# Interface replacements in a minibinder against FlgN

The target was the flagellar protein FlgN from Eubacteriales, possibly a single domain of it. The site was a long, mostly helical surface of hydrophobic side chains bordered by charged ones.

Target sequence: MDNKQYISLLCEKREILNDILKYTKSKTFEKSEDEAERIEYYLNNRQKLFDKLIILDNKLKNIKFNDIDNMEVKSIIKENDVLIEDIIKLDEKNKKIIDSILNLLKVNIKSVKSMSKVNNSYLGTYQNVINGSLFDSSR

Starting minibinder, 71 residues: MSEEARAEAFEILYKIQRKVKEGKPITEEELEALEEAFTIIDQYIDISFEEYNKFLDFSEGKKKRFSDFLQ

This is the structural model for those sequences.
């Protein structure tokens, strides 16, 4: 069993996790129906990084590492766990916004379906909603 | 889920979103396709963010849990 190979793979995992964290920090979403293409792009590029992580962890799983008390290994694993926790915290915010954007799209499109079934003149209802969230009462 | 299925689901969403913005009518067939597309998109989002949770708390004992995720 090669301790240097195992440590090298853990360092590579740390590099991938840092890349994921940096990518996640650089992406913000507005609560807007126009964000759907950004959501797809974000999820797809993120999945590419996760695919690298999955392959790497399969390699780590296949190495029979028995030096449980190795301090360098423990240190890198602890660093990797902190990176994962930081990514999860940012993702909690992004997931809420992404879910909200997609829910706005679902609601808006259902509203158009209802108007089509009842009367095409119902377009006025759609217009009346626009100002409610953008109005700043301090002005 | 397949990369092609995800791409098709998002493309359906974009086509219908453009029609709504342009004020064009949406057919019943298009609405049915969109409901299926949202199902795929919702699944992709859930899977994409759940994968992070499977890596969470990975310490000396976590290799078994991470292994279960990949199995």
């Amino acid at each position: 069993m090669d301790n240097k190979q195992y440590i090298s793979l853990l360092c590579e995992k740390r590099e991938i996790l840092n890349d994921i964290l940096k990518y996640t920090k650089s992406k913000t979403f507005e609560k807007s129906e126009d964000e759907a293409e950004r959501i797809e792009y974000y999820l797809n590029n993120r999945q590419k990084l996760f695919d690298k992580l999955i392959i790497l962890d399969n390699k780590l799983k296949n190495i029979k590492f028995n030096d449980i008390d190795n301090m360098e290994v423990k240190s890198i694993i602890k660093e990797n766990d902190v990176l994962i926790e930081d990514i999860i915290k940012l993702d909690e915010k992004n997931k809420k916004i992404i879910d909200s954007i997609l829910n706005l799209l679902k609601v808006n499109i259902k509203s158009v379906k209802s108007m089509s079934k009842v009367n095409n003149s119902y377009l006025g209802t759609y217009q009346n909603v626009i100002n409610g969230s953008l109005f700043d009462s301090s002005r | 889920m397949s990369e092609e299925a995800r791409a098709e689901a998002f493309e359906i969403l974009y086509k219908i979103q453009r029609k709504v913005k342009e004020g064009k009518p949406i057919t019943e067939e298009e609405l049915e396709a969109l409901e299926e597309a949202f199902t795929i998109i919702d699944q992709y989002i859930d899977i994409s963010f759940e994968e992070y949770n499977k890596f969470l708390d990975f310490s000396e004992g976590k290799k078994k849990r991470f292994s279960d995720f990949l199995q």

Binding was never measured; all structures and outcomes here were computed predictions. Each design was built from and compared with the best one so far, termed the parent.

## Helix 2 and the central surface

Design 1 combined R6I, F55A and E60D and ranked about level with the parent, which was retained. Binder Phe55 had packed against target Leu53 and Ile54, whereas alanine reached only Ile54. In a shifted pose, binder Asp60 met target Ile84 but lay near the like charge of Asp81. Binder position 6 contributed little before or after.

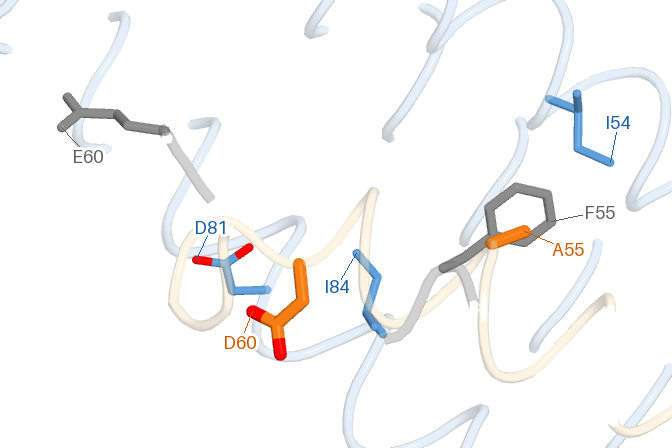
F55A and E60D near target Ile54, Asp81 and Ile84, with the old binder overlaid on the new pose (old side chains gray, new ones orange, target residues blue). These views use one predicted model apiece and draw its polar contacts as dashes; the text follows the consensus of the predictions, so the two can differ.

Design 2, with I45P, S48G and E51L, ranked far lower. Binder Ile45 had rested on target Ile98 and Leu102, but proline met Lys95 instead. Binder Gly48 lost the hydrogen bonds from serine to target Arg46. Proline and glycine both tend to destabilize helices, which may have outweighed the new contact between binder Leu51 and target Ile54.

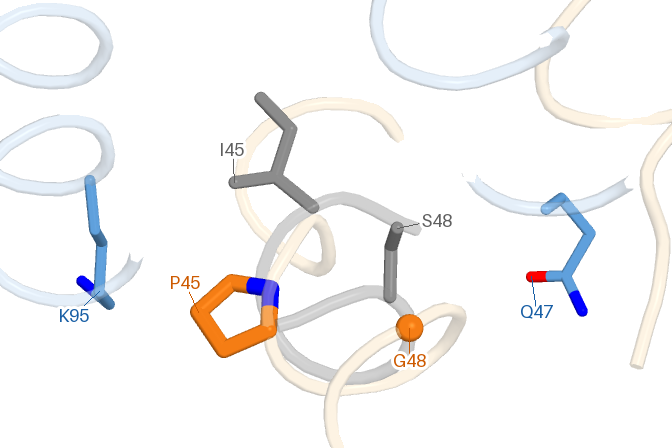
I45P and S48G beside target Gln47 and Lys95, with the old binder superposed on the new pose.

With L13Y, D42E and F49G, design 3 underperformed severely in silico. The complex could not be placed reliably, so its new contacts were unknown. In the parent, binder Leu13 lay on target Leu105, and binder Asp42 paired with target Lys106. Binder Phe49 spanned target Leu43, Arg46, Asp91, Lys95 and Ile98. Removing that ring was a plausible cause, though it was not tested alone.

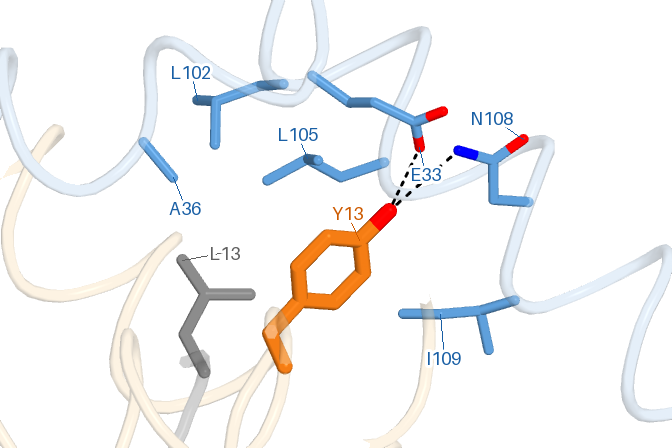
L13Y among target Ala36, Leu102, Leu105 and Ile109.

## The charged borders

Design 4 carried F10L, L31F and D46K, and the modelled interface deteriorated. Binder Leu10 still met target Glu40, while binder Phe31 added target Ile109 to its contact with Lys113. Binder Asp46, however, had formed a salt bridge with target Lys95. Lysine there only grazed its former partner, as might be expected of like charges.

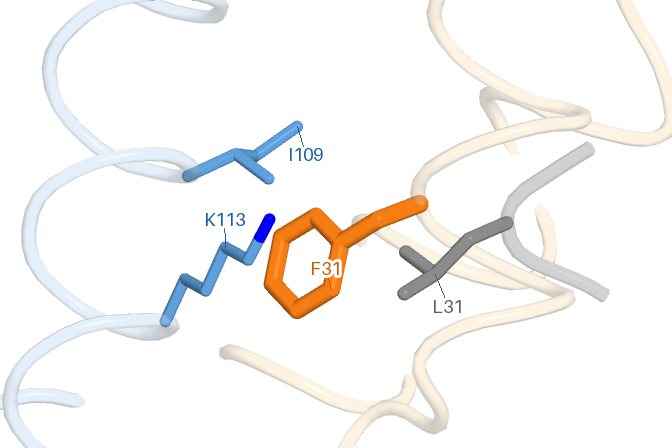
L31F next to target Ile109 and Lys113.

F10N and E60Y placed design 5 far below the parent. Binder Asn10 hydrogen-bonded to target Glu40, and binder Tyr60 reached target Lys13 and Ile84, where glutamate had made no stable contact. The pose moved, and these additions did not explain the drop. One possibility was that a small amide could not supply the nonpolar surface of phenylalanine.

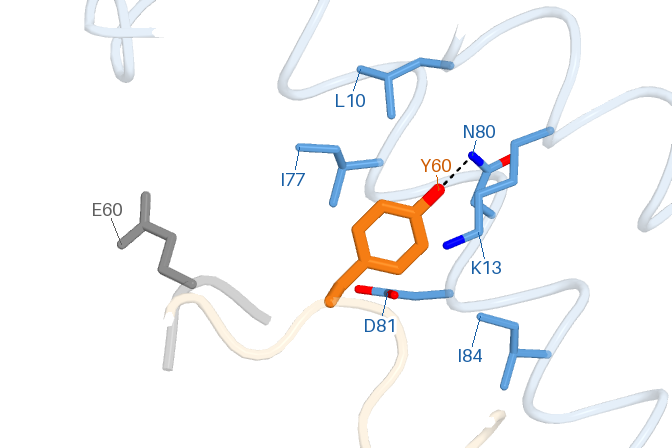
E60Y near target Lys13, Asp81 and Ile84, with the old binder overlaid on the new pose.

## The hydrophobic track facing both helices

Design 6 introduced Q17A, E30D and I45V and outperformed the parent in silico. Binder Ala17 gave up glutamine's hydrogen bond to the backbone of target Glu33 and its packing on Leu105. Binder Val45 kept target Ile98 and exchanged Leu102 for Lys95, while position 30 stayed clear of the target. Elsewhere, binder Ile26 and Glu28 reached target Lys113, and binder Glu35 paired with target Lys110, although the bridge from binder Asp42 was lost. The smaller side chains may have let the helices settle differently. All three replacements were carried forward.

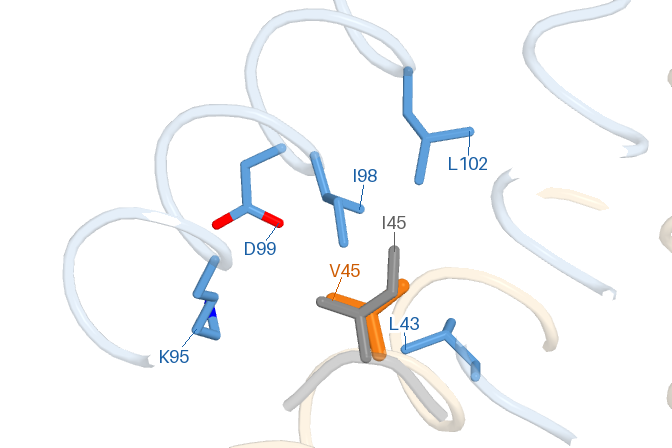
I45V among target Lys95, Ile98 and Leu102.

The modelled interface improved with Y14A, V20A and Y52L in design 7, which became the parent. Binder Ala14 lost tyrosine's hydrogen bond to target Glu40 and most of its packing, while Ala20 kept valine's contacts with target Ile109 and Val112. Binder Tyr52 had touched target Gln47, Phe50 and Ile54. In the shifted pose, leucine lay against Phe50, Ile87 and Ile88, an oily patch that seemed suited to an aliphatic side chain. The separate contributions were not resolved.

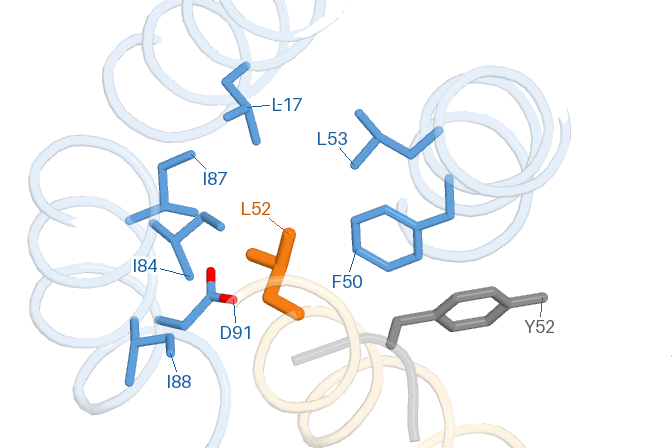
Y52L near target Phe50, Ile87 and Ile88, with the old binder superposed on the new pose.

## Around target Ile54 and Asp57

Design 8, bearing F55Y and D57A, ranked higher. Binder Tyr55 preserved the packing on target Leu53 and Ile54, added Phe50 and hydrogen-bonded to Asp57. A ring tipped with a hydroxyl appeared to fit this boundary between nonpolar and acidic surface. Binder Ala57 only brushed target Ile88, but it removed a negative charge near an acidic region and may also have helped. Both replacements passed into the new parent.

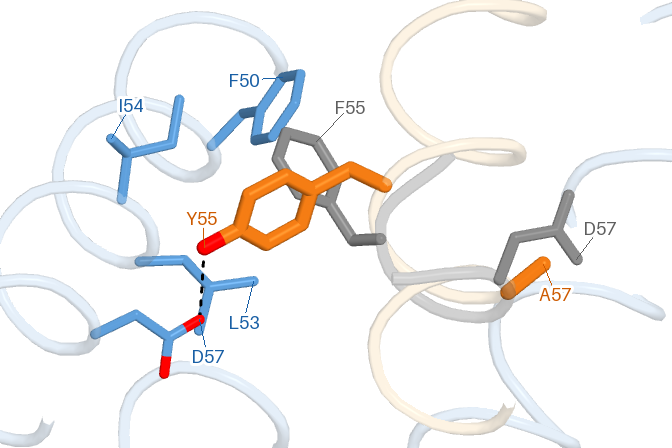
F55Y and D57A with target Phe50, Leu53, Ile54 and Asp57, the old binder overlaid on the new pose.

N53A and Y55H left the ranking of design 9 essentially unchanged, and neither was adopted. Binder His55 retained contact with target Leu53 and Ile54 and the hydrogen bond to Asp57. It lost Phe50 but gained a backbone hydrogen bond to target Lys13, suggesting that another polar ring could serve. Binder position 53 remained peripheral.

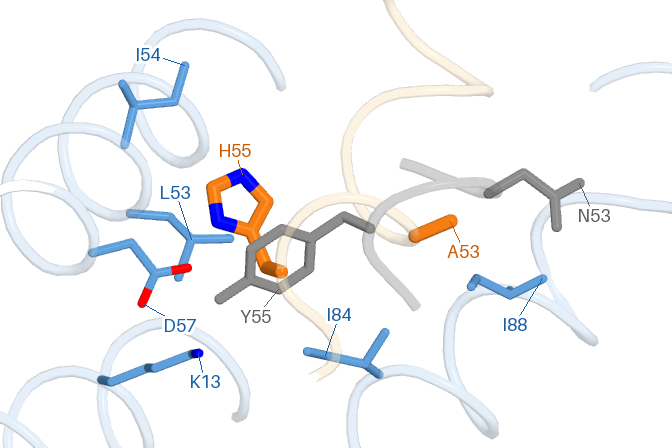
Y55H and N53A near target Lys13, Ile54, Asp57 and Ile88, with the old binder overlaid on the new pose.

## Helix 1 near target Glu40

Design 10 combined F10Y, F38L and K62Q and ranked much lower. Like phenylalanine, binder Tyr10 packed against target Ala36, Ile39 and Glu40. Binder Leu38 kept target Lys106 but traded Leu102 for Leu105 and Ile109, and binder Gln62 made only glancing contact. The pose changed, with binder Ile16 leaving target Ile109 for Phe135. The local contacts did not identify the cause.

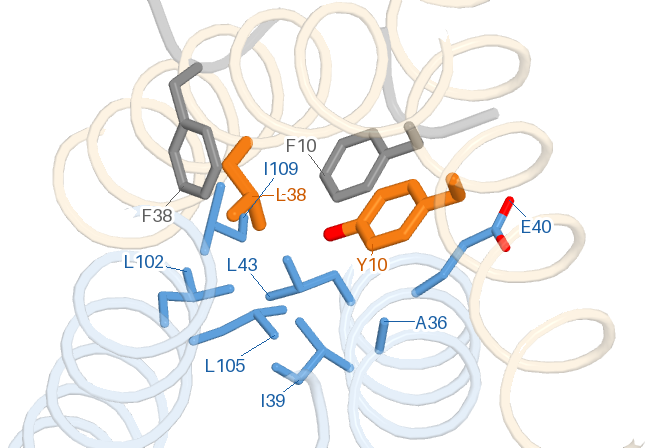
F10Y and F38L among target Ala36, Ile39, Glu40, Leu102 and Leu105.

For design 11, A7S and D68Y made no appreciable difference, and the parent stood. Binder position 7 skimmed target Glu40 as either alanine or serine, and position 68 had no persistent contact. Both apparently lay too far out to matter.

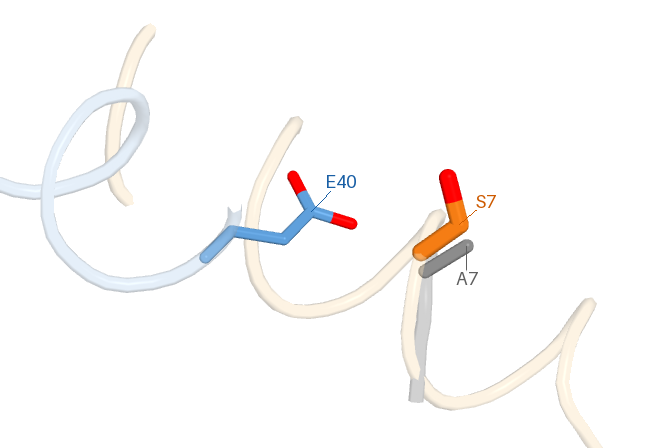
A7S beside target Glu40.

## Around target Leu43 and Arg46

Design 12, with I41L, Y44R and F49R, underperformed by a wide margin. No dependable binding geometry emerged. In the parent, binder Ile41 touched target Leu102, and binder Tyr44 packed on target Leu43 and hydrogen-bonded to Asn44. Arginine at binder position 49 would have put a positive charge near target Arg46 and Lys95. As in design 3, the loss of Phe49 coincided with the loss of a defined pose.

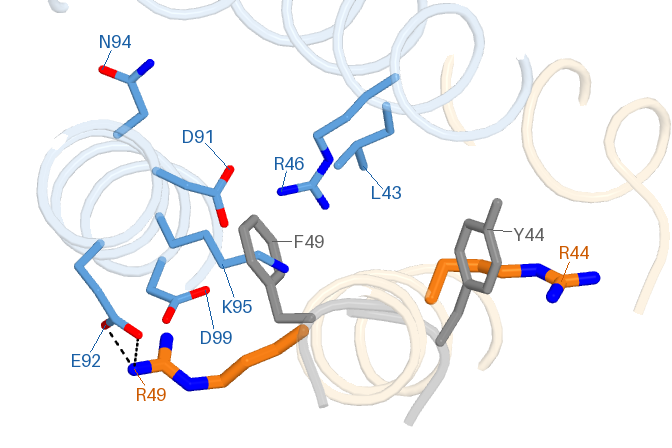
F49R and Y44R near target Leu43, Arg46, Asp91 and Lys95.

I16L and L52Q lowered the rank of design 13. Binder Leu16 kept the contact with target Ile109. Binder Leu52 had packed on target Arg46 and Phe50 in the parent; glutamine stayed on Phe50 and hydrogen-bonded to Arg46 and Gln47. Binder Tyr55 also lost Phe50. The new polar bonds probably did not compensate for reduced hydrophobic cover.

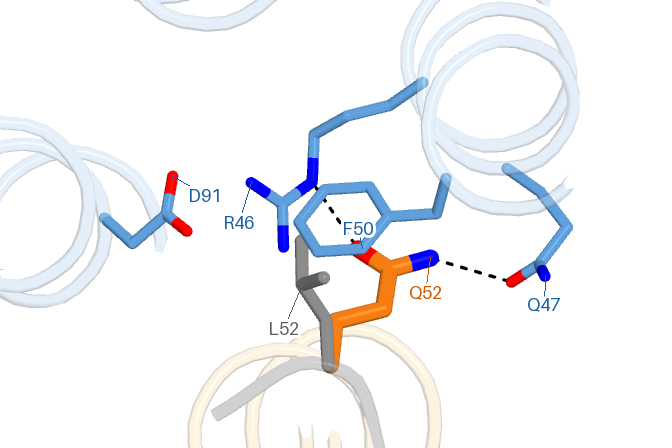
L52Q with target Arg46, Gln47 and Phe50.

In design 14, V45K, D46Q and N53I made the modelled interface deteriorate sharply. Binder Lys45 lost valine's packing on target Ile98. Binder Gln46 gave up the salt bridge to target Lys95 and met Leu43 and Gln47 instead. Binder Ile53 gained target Ile84, but the rearranged binder lost packing on target Leu102 and Leu105. A charge on the hydrophobic track and the missing bridge were both likely contributors.

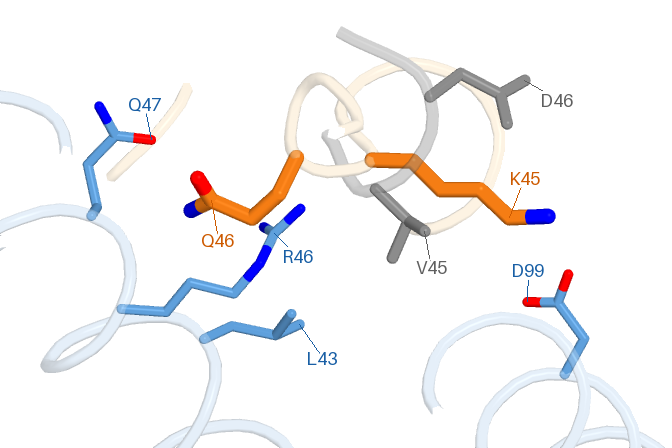
D46Q and V45K near target Leu43, Gln47 and Asp99, with the old binder superposed on the new pose.

## The target Glu40 region and the binder's C-terminal end

Design 15 carried I41Y, Y44Q and F66I and ranked below the parent. Binder Tyr41 kept target Leu102 and added hydrogen bonds to Glu40. Binder Gln44 lost tyrosine's contacts with target Leu43 and Asn44, while position 66 remained off the interface. Binder Leu13 also left target Ala36 and Leu105, so the bulkier residue at position 41 may have displaced helix 1.

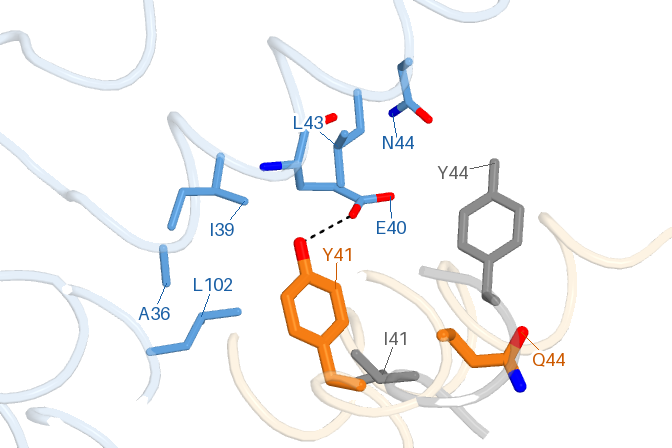
I41Y and Y44Q among target Glu40, Leu43, Asn44 and Leu102.

With F10Y, K63L and F66I, design 16 underperformed greatly. Binder Tyr10 kept only target Glu40, losing Ala36 and Ile39, and other helix 1 contacts fell away as the pose shifted. Binder Leu63 could not form lysine's salt bridge with target Asp81, and Ile66 again made no stable contact. F10Y had now appeared in two large declines, suggesting that the added hydroxyl fitted poorly, although it was never isolated.

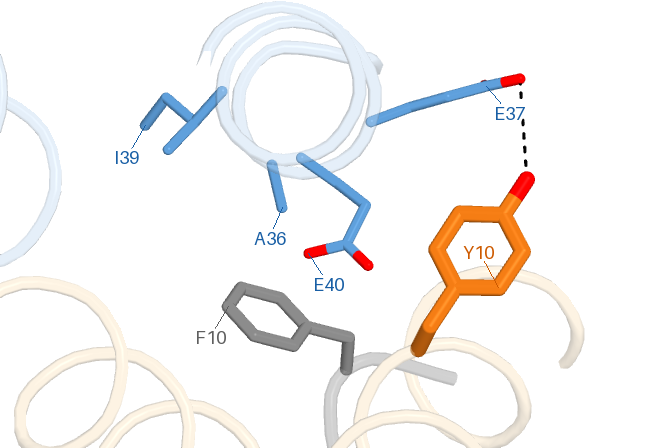
F10Y next to target Ala36, Ile39 and Glu40.

## The complete interface

Design 8 was the best overall. It ranked far above the start, with a confidently predicted interface, and carried Y14A, Q17A, V20A, E30D, I45V, Y52L, F55Y and D57A.

Final sequence: MSEEARAEAFEILAKIARKAKEGKPITEEDLEALEEAFTIIDQYVDISFEELNKYLAFSEGKKKRFSDFLQ

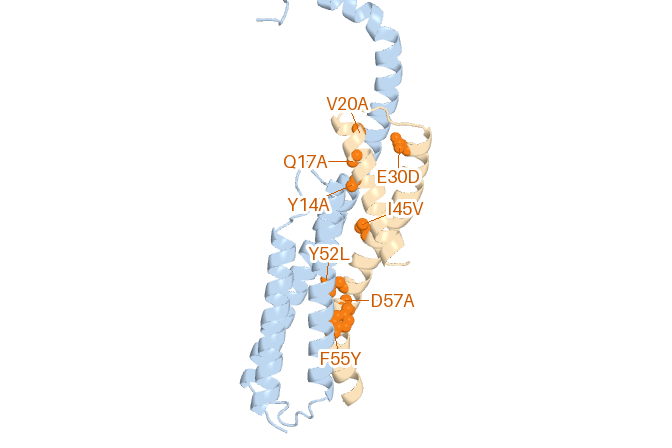
The final complex, with the target pale blue, the binder pale orange and side chains differing from the start shown as orange spheres.

Because replacements were made in groups, preferences at single positions remained inferences. The predictions favored a nonpolar binder face, with Phe49 between target Leu43 and Ile98 and Phe10 over target Ala36, Ile39 and Glu40. Binder Leu13, Ile16, Phe38, Ile41, Tyr44 and Val45 extended this packing, and Leu56 covered target Ile84, Ile87 and Ile88. Alanine was suitable at binder positions 14, 17 and 20, leucine at 52 against target Phe50, and tyrosine or histidine at 55 beside target Asp57. At the borders, the favored design paired binder Asp46 with target Lys95, binder Glu35 with target Lys106 and Lys110, and binder Lys63 with target Asp81.

The predictions disfavored designs that replaced binder Phe10, Tyr44 or Phe49, put proline or lysine at position 45, or removed the charge pairs at 46 and 63. They also disfavored trading hydrophobic packing for additional hydrogen bonds.